Reshaping a minibinder against a bacterial ferredoxin

The target is a bacterial ferredoxin, a small iron-sulfur protein that carries electrons.

Target sequence: MAYIIAEPCIGVKDTACVKVCPVDCIYDGDGWDQLYIHPDECIDCGACEPECPVEAIFAAENTPDKWKSFIQKNADQFKQ

Starting minibinder, 92 residues: SLRRRVMRLIRRYSRRRVARMRRRVVEAARRGDDRGLRFLLRLLNEYGIYLIEIVARRARGEDSRAMRRLMEKVISVMREISKIIKEARRAQ

Co-folded model of the target and the binder:
């Protein structure tokens, strides 16, 4: 399972996580409300999680219940 | 130790050494020869295992400046490997 970025990132998009991703799979597209982790590219290293200043990043399997919908939201962002 | 094992890998396959493999790996992939690509995928996995351990140790309190710099060295090499892998896949 990949890491995902949840609600606290919306409107913040700090980007500290981007700098530590070893495979560059964290994206900011035009007009995107938050940063998104590509679920197929993520290698599950966890390096990004402690770097987020608003604690928005979780392993998918450890995502708080209130933000479980963000698992699908992150995956859906790359369906184009 | 973890530092010793990681530094041994970096000395053998440093960012610079990996960068020098780029043209050969990409050109071979364009010809349908994926041996270099497969090697880099294995190397990325080996580095990845170390990165996961580094992250876990930092989460458990081993969050020293030295540990952070070790993580940065590993990430630097992995980013180079990943860049070449992506380029080689596009060439296929």
């Amino acid at each position: 399972m990949a890491y995902i970025i949840a609600e606290p990132c919306i409107g913040v998009k700090d980007t500290a996580c981007v700098k530590v991703c070893p495979v560059d799979c964290i994206y900011d597209g035009d007009g995107w409300d938050q940063l998104y982790i590509h679920p197929d590219e993520c290698i599950d290293c966890g390096a990004c999680e402690p770097e987020c200043p608003v604690e928005a990043i979780f392993a998918a399997e450890n995502t708080p219940d209130k933000w479980k919908s963000f698992i699908q939201k992150n995956a859906d962002q790359f369906k184009q | 130790s973890l530092r010793r094992r990681v530094m041994r890998l970096i000395r053998r396959y440093s960012r610079r050494r990996v960068a020098r493999m780029r043209r050969r790996v990409v050109e071979a992939a364009r010809r349908g020869d994926d041996r270099g690509l497969r090697f880099l995928l294995r190397l990325l996995n080996e580095y990845g295992i170390y990165l996961i351990e580094i992250v876990a140790r930092r989460a458990r309190g081993e969050d020293s400046r030295a540990m952070r710099r070790l993580m940065e060295k590993v990430i630097s090499v992995m980013r180079e490997i990943s860049k070449i892998i992506k380029e080689a896949r596009r060439a296929q």

The site consists mostly of loops. One stretch of the target presents nonpolar V20, P22 and V23 beside acidic D24. Another presents C45, G46 and A47, with acidic E51 on a nearby helix. The binder meets this surface with helices 3 and 4.

Nothing here is measured: both the structures and the effects on binding come from computer prediction. Each variant is built on the best design so far, called the incumbent, and compared with it.

1. The first variant swaps M to R at position 21, on helix 2 away from the interface, and V to L at position 55, where helix 3 rests against the target's G46 and A47. Should these swaps be made, recognition of the target is predicted to deteriorate. L55 touches the target's C45 and A47, while the binder's I52 loses C45. The longer leucine may displace its neighbor, although the other swap could also matter. The starting design stays.

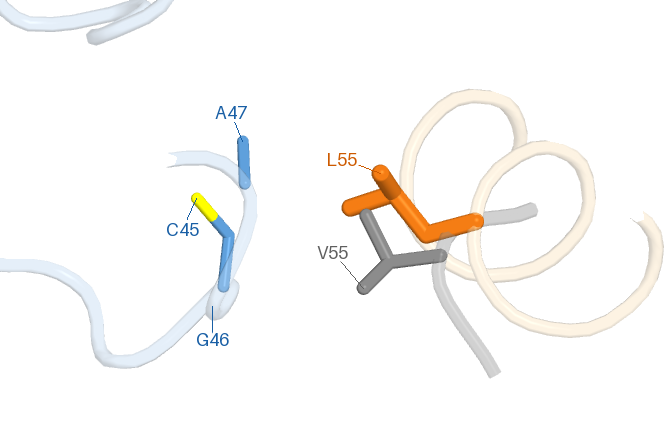
V to L at position 55 beside target C45, G46 and A47, with the old side chain gray, the new one orange and target residues blue. Only one of the repeated predictions is pictured each time, with dashes for its possible hydrogen bonds; some don't hold up in repeat predictions, and the text doesn't count them.

2. L to G at position 44 removes a helix 3 side chain that grazes the target's V23, and R to Y at position 68 replaces a helix 4 salt bridge partner of the target's E51. In the prediction, the pair appears to impair binding severely, and it is dropped. G44 has no lasting contact, and Y68 only brushes E51. Lost charge pairing and glycine's tendency to loosen helices are both plausible causes.

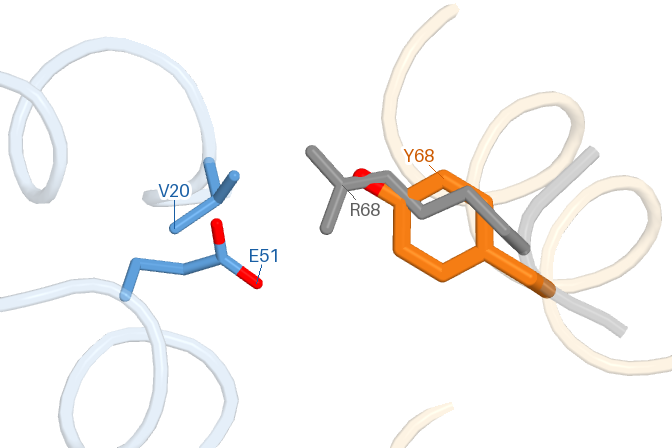
R to Y at position 68, with target V20 and E51.

3. R to K at position 58 alters another salt bridge partner of the target's E51, and M to W at position 78 enlarges a side chain lying against the target's P22. The predicted direction for binding is steeply downward, so neither is kept. The variant cannot be placed on the target with confidence, leaving its contacts unknown. Tryptophan may be too bulky here, or lysine too short to reach the acid.

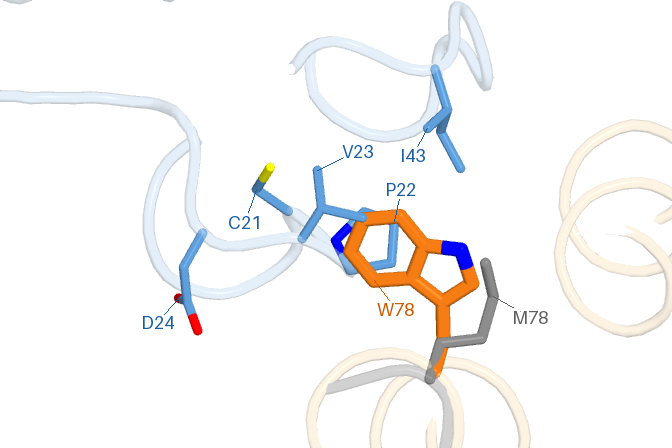
M to W at position 78, overlaid on the incumbent's pose, with target C21, P22, V23, D24 and I43.

4. Next come R to L at position 79 and S to Y at position 82, both on helix 4. R79 hydrogen-bonds to the target's backbone at C21 and P22 and pairs with its D24, while S82 touches its V23. Should both swaps be made, recognition is expected to deteriorate sharply, and the incumbent stands. The binder adopts a different pose, with neither new residue engaged. Leucine cannot supply arginine's polar side-chain bonds, and tyrosine may crowd the loop.

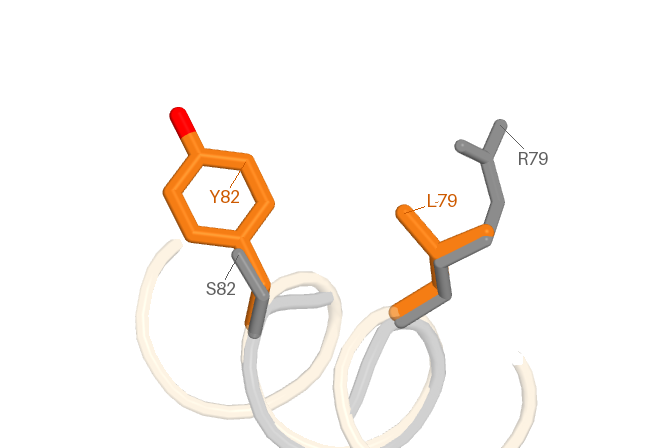
R to L at position 79 and S to Y at position 82, with the incumbent overlaid on the variant's pose.

5. This variant combines R to K at position 15, R to A at position 20, V to L at position 55 and K to E at position 73. Only V55 touches the target, at G46 and A47. The set appears to impair modelled binding greatly and is discarded. L55 again meets the target's C45 and A47, and the rest stay out of contact. The contacts do not explain so large a drop, though losing positive charge could matter against an acidic target.

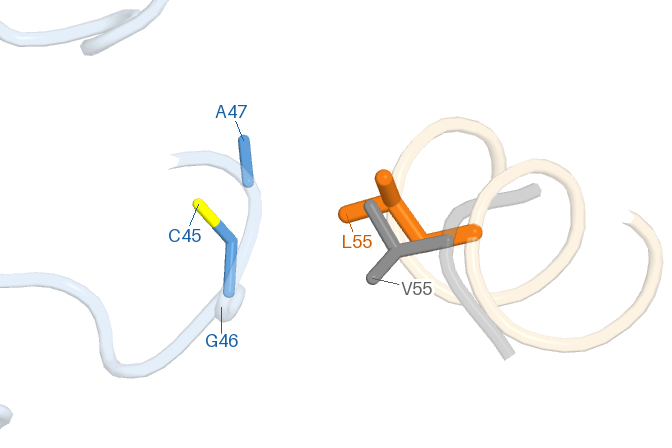
V to L at position 55, with target C45, G46 and A47.

6. V to I at position 55 adds a carbon beside the target's G46 and A47, and I to S at position 75 shrinks a helix 4 residue covering the target's V20 and P22. For predicted binding, the direction is far downward, and both swaps are set aside. No reliable pose emerges. Small, polar serine probably leaves the nonpolar patch uncovered, but the isoleucine may share the blame.

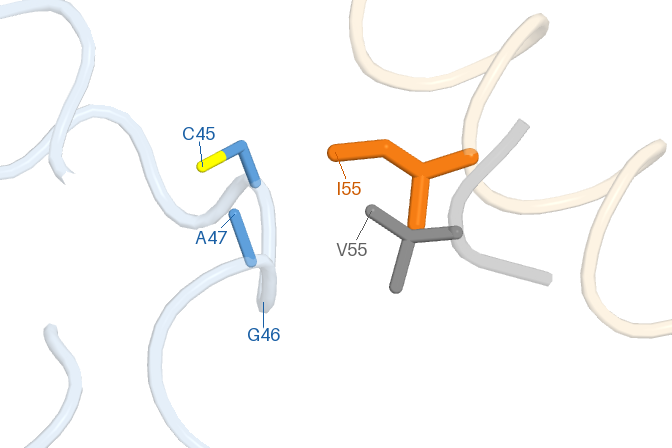
V to I at position 55, with target C45, G46 and A47.

7. L to M at position 44 changes the residue skimming the target's V23, and I to Y at position 75 changes the one over its V20 and P22. Should these be made, computed recognition deteriorates markedly, so the incumbent remains. The binder's placement is again uncertain. A large ring with a polar tip may fit poorly where isoleucine sits, although that swap is not tested alone.

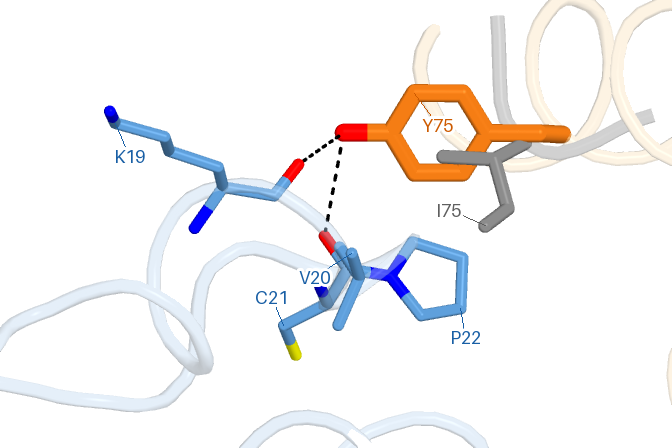
I to Y at position 75, with target K19, V20, C21 and P22.

8. V to L at position 55, facing the target's G46 and A47, now comes with A to L at position 91, a helix 4 site without steady contact. The pair appears to impair predicted binding heavily and is not retained. L55 lies against the target's C45 and A47, and L91 remains free. These contacts offer no clear reason for the size of the loss.

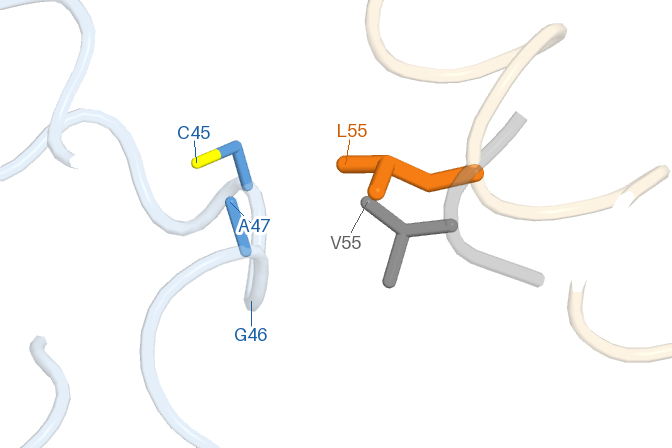
V to L at position 55, beside target C45, G46 and A47.

9. L to F at position 51 and M to R at position 78 change residues that both lean on the target's P22, with the binder's L51 also reaching target C45. The expected direction for binding is downward, and neither swap carries forward. The pose changes, and neither new side chain holds a contact. A charge beside the nonpolar proline ring may be unfavorable, and the larger phenylalanine could contribute.

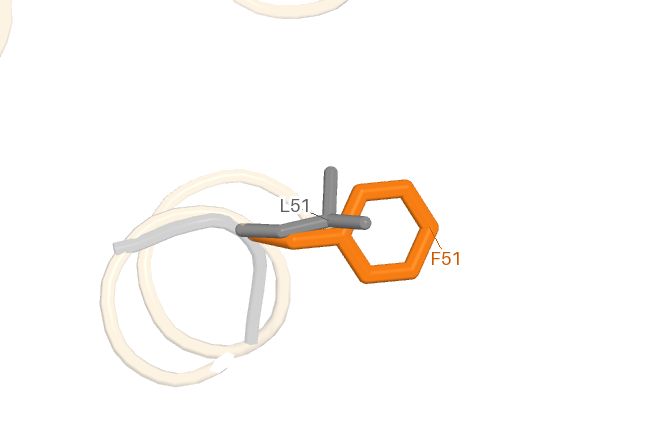
L to F at position 51, with the incumbent overlaid on the variant's pose.

10. V to L at position 55, by the target's G46 and A47, is paired with R to K at position 79, which engages its C21, P22 and D24. Should both be made, recognition is predicted to improve, and this variant becomes the incumbent. K79 preserves arginine's contacts, including the salt bridge, and adds a hydrogen bond to the backbone of target V18. L55 touches target C45 and A47. Since that leucine also appears in losing variants, lysine's fit to the loop is the likelier cause, though it is not isolated.

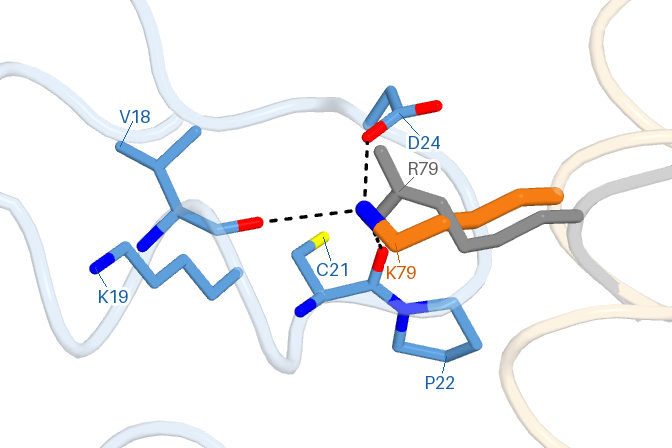
R to K at position 79, with target V18, K19, C21, P22 and D24.

11. R to E at position 20 and R to E at position 69 reverse charges on helices 2 and 4, where neither arginine steadily touches the target. The swaps appear to have essentially no effect on predicted binding and are not adopted. The glutamates also stay out of contact, suggesting that overall positive charge alone is a poor guide.

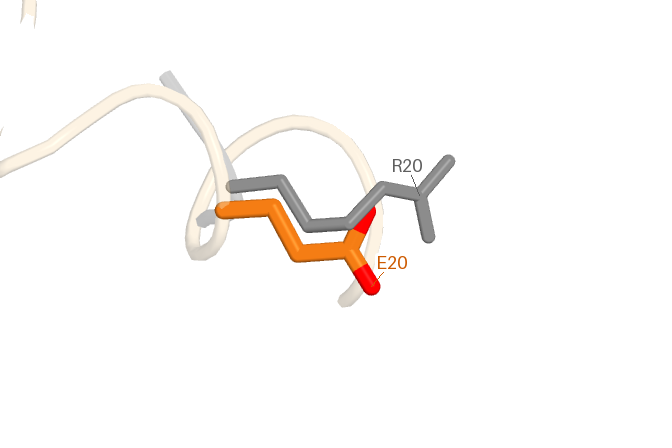
R to E at position 20, with no target residue near enough to draw.

12. Here the swaps are L to F at position 51, L to V at position 55, R to K at position 58 and R to S at position 68. The leucines cover the target's P22, C45 and A47, while R58 now only grazes target E51 and R68 pairs with it. Predicted binding moves in no clear direction, so the incumbent holds. F51 spans target P22, C45 and A47, V55 keeps A47, and K58 and S68 disengage. The binder's K86 gains a hydrogen bond to target Y27. These gains may offset the lost salt bridge, and the tolerated phenylalanine casts suspicion on R78 in variant 9.

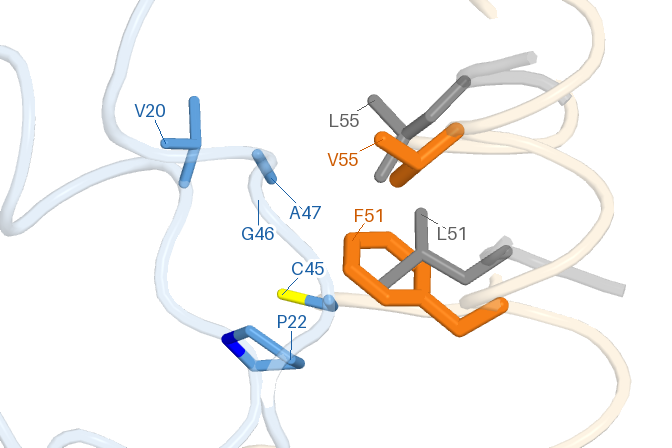
L to F at position 51 and L to V at position 55, with target V20, P22, C45, G46 and A47.

13. This variant makes L to I at position 44, L to K at position 55, I to T at position 75 and K to L at position 86. On the target, L44 skims V23, L55 meets C45 and A47, and I75 covers V20 and P22. The binder's K86 bonds to the target's V23 and D24 backbone and pairs with its E41. Should all four be made, recognition is expected to deteriorate drastically, and none is kept. No trustworthy pose results. Making nonpolar contacts polar while removing a charged anchor probably mismatches the surface in several places.

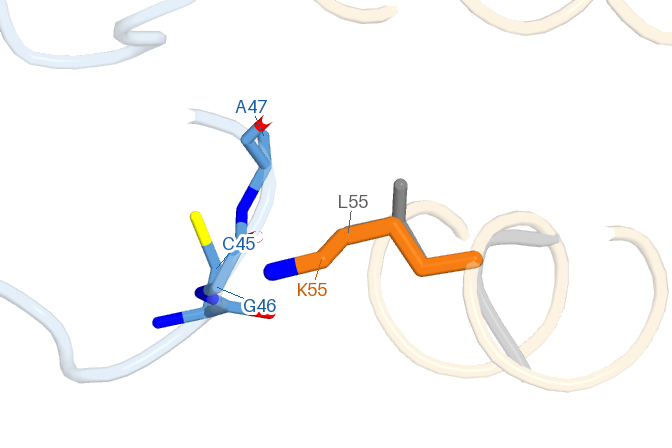
L to K at position 55, overlaid on the incumbent's pose, with target C45, G46 and A47.

14. L to F at position 9, off the interface on helix 1, joins L to R at position 44, S to T at position 82 and K to R at position 86. L44 grazes target V23, S82 touches it and bonds to its backbone, and K86 holds target V23, D24 and E41. The set appears to improve modelled binding and gives the new incumbent. R44 and T82 rest against V23, and T82 hydrogen-bonds to the backbone of target P22. R86 keeps lysine's partners and adds a hydrogen bond to target Y27, while F9 stays free. A closer fit around V23 may explain the gain, but no single swap can claim it.

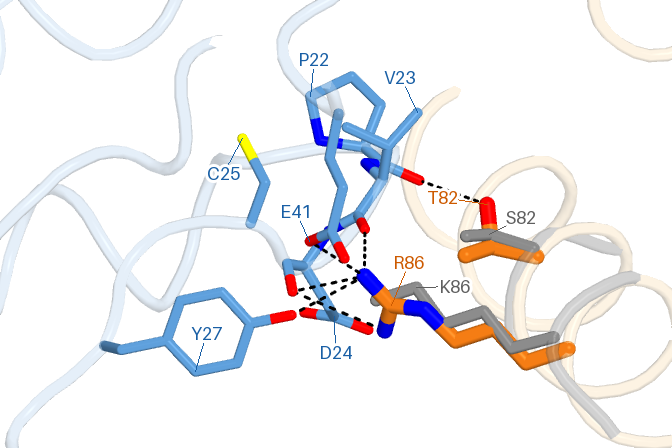
K to R at position 86 and S to T at position 82, with target P22, V23, D24, Y27 and E41.

15. The next set is L to K at position 51, R to P at position 58, R to A at position 68 and R to P at position 86. The leucine covers target P22 and C45, R58 and R68 face target E51, and R86 holds target V23, D24, Y27 and E41. The computed direction for binding is sharply downward, and the set is rejected. The binder sits differently, with all four positions out of contact. Prolines probably disrupt both interface helices, compounding the loss of the original side chains.

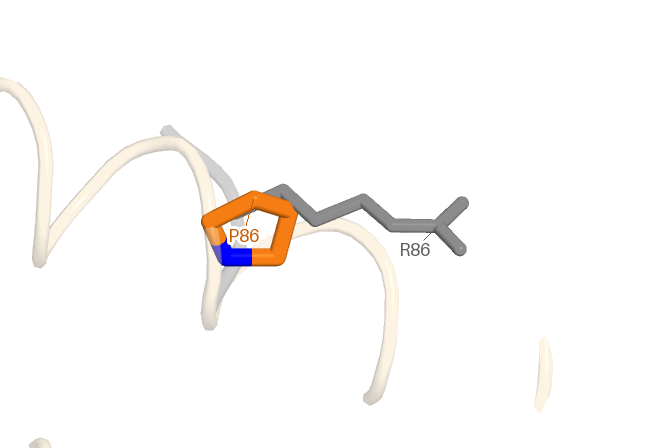
R to P at position 86, with the incumbent overlaid on the variant's pose.

16. T to S at position 82 and R to K at position 86 restore the starting residues. T82 contacts target P22 and V23, and R86 contacts target V23, D24, Y27 and E41. Should both be reverted, recognition is predicted to deteriorate, so T82 and R86 stay. Serine keeps threonine's contacts, but K86 lacks the E41 salt bridge, and the binder's K79 no longer nestles against target D24. Threonine and arginine thus seem useful as a pair, perhaps through arginine's longer reach.

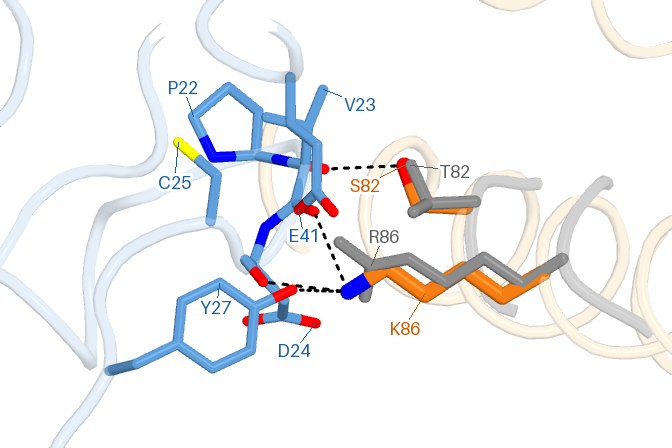
R to K at position 86 and T to S at position 82, with target P22, V23, D24, Y27 and E41.

17. R to E at position 38 and G to R at position 48 change helix 3 residues that have no steady contact with the target. The swaps appear to improve predicted binding, and both are adopted. R48 lies along target I43 and hydrogen-bonds to its backbone, while E38 stays free. The binder's R58 regains its salt bridge to target E51, and K79 trades a backbone bond from target V18 to K19. R48 is the likelier contributor, adding contact and perhaps steadying the helix, though it is not tested alone.

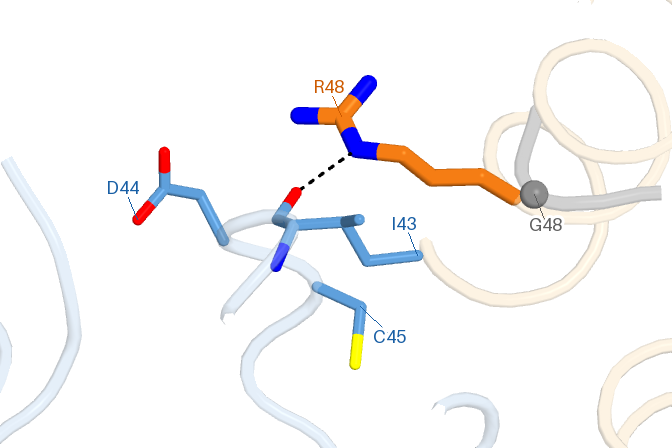
G to R at position 48, with target I43, D44 and C45.

Variant 17 is the best design overall, with a confidently modelled interface and far better predicted binding than the start. It carries F9, E38, R44, R48, L55, K79, T82 and R86.

Final sequence: SLRRRVMRFIRRYSRRRVARMRRRVVEAARRGDDRGLEFLLRLRNEYRIYLIEILARRARGEDSRAMRRLMEKVISVMKEITKIIREARRAQ

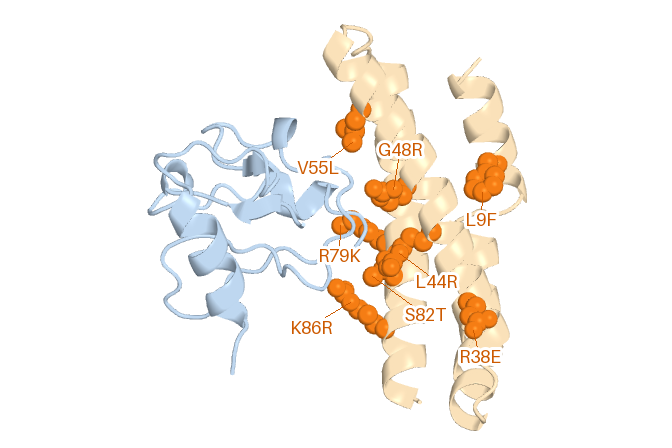
The final complex, with the target pale blue, the binder pale orange and side chains that differ from the start as orange spheres.

The predictions favor a nonpolar center on helices 3 and 4. Binder L51, I52, L55, I75 and M78 cover the target's V20, P22, C45 and A47. Phenylalanine at position 51 with valine at 55 is tolerated in one combination, and leucine at 55 shows no benefit of its own.

Around that center, they favor long, positive side chains that reach the target's acids and exposed loop backbone. That means lysine at 79 for target D24 and the nearby backbone, arginine at 86 for target E41 and the V23 and D24 backbone, and arginine at 48 for target I43. Binder T82 and R44 flank target V23. Arginines at 58 and 68 pair with target E51, though their loss seems tolerable when other contacts compensate.

Judging from swaps made in combination, the predictions disfavor charged residues in the center, polar replacements at 75, tryptophan at 78, tyrosine at 82, leucine at 79 or 86, and new glycines or prolines in the interface helices.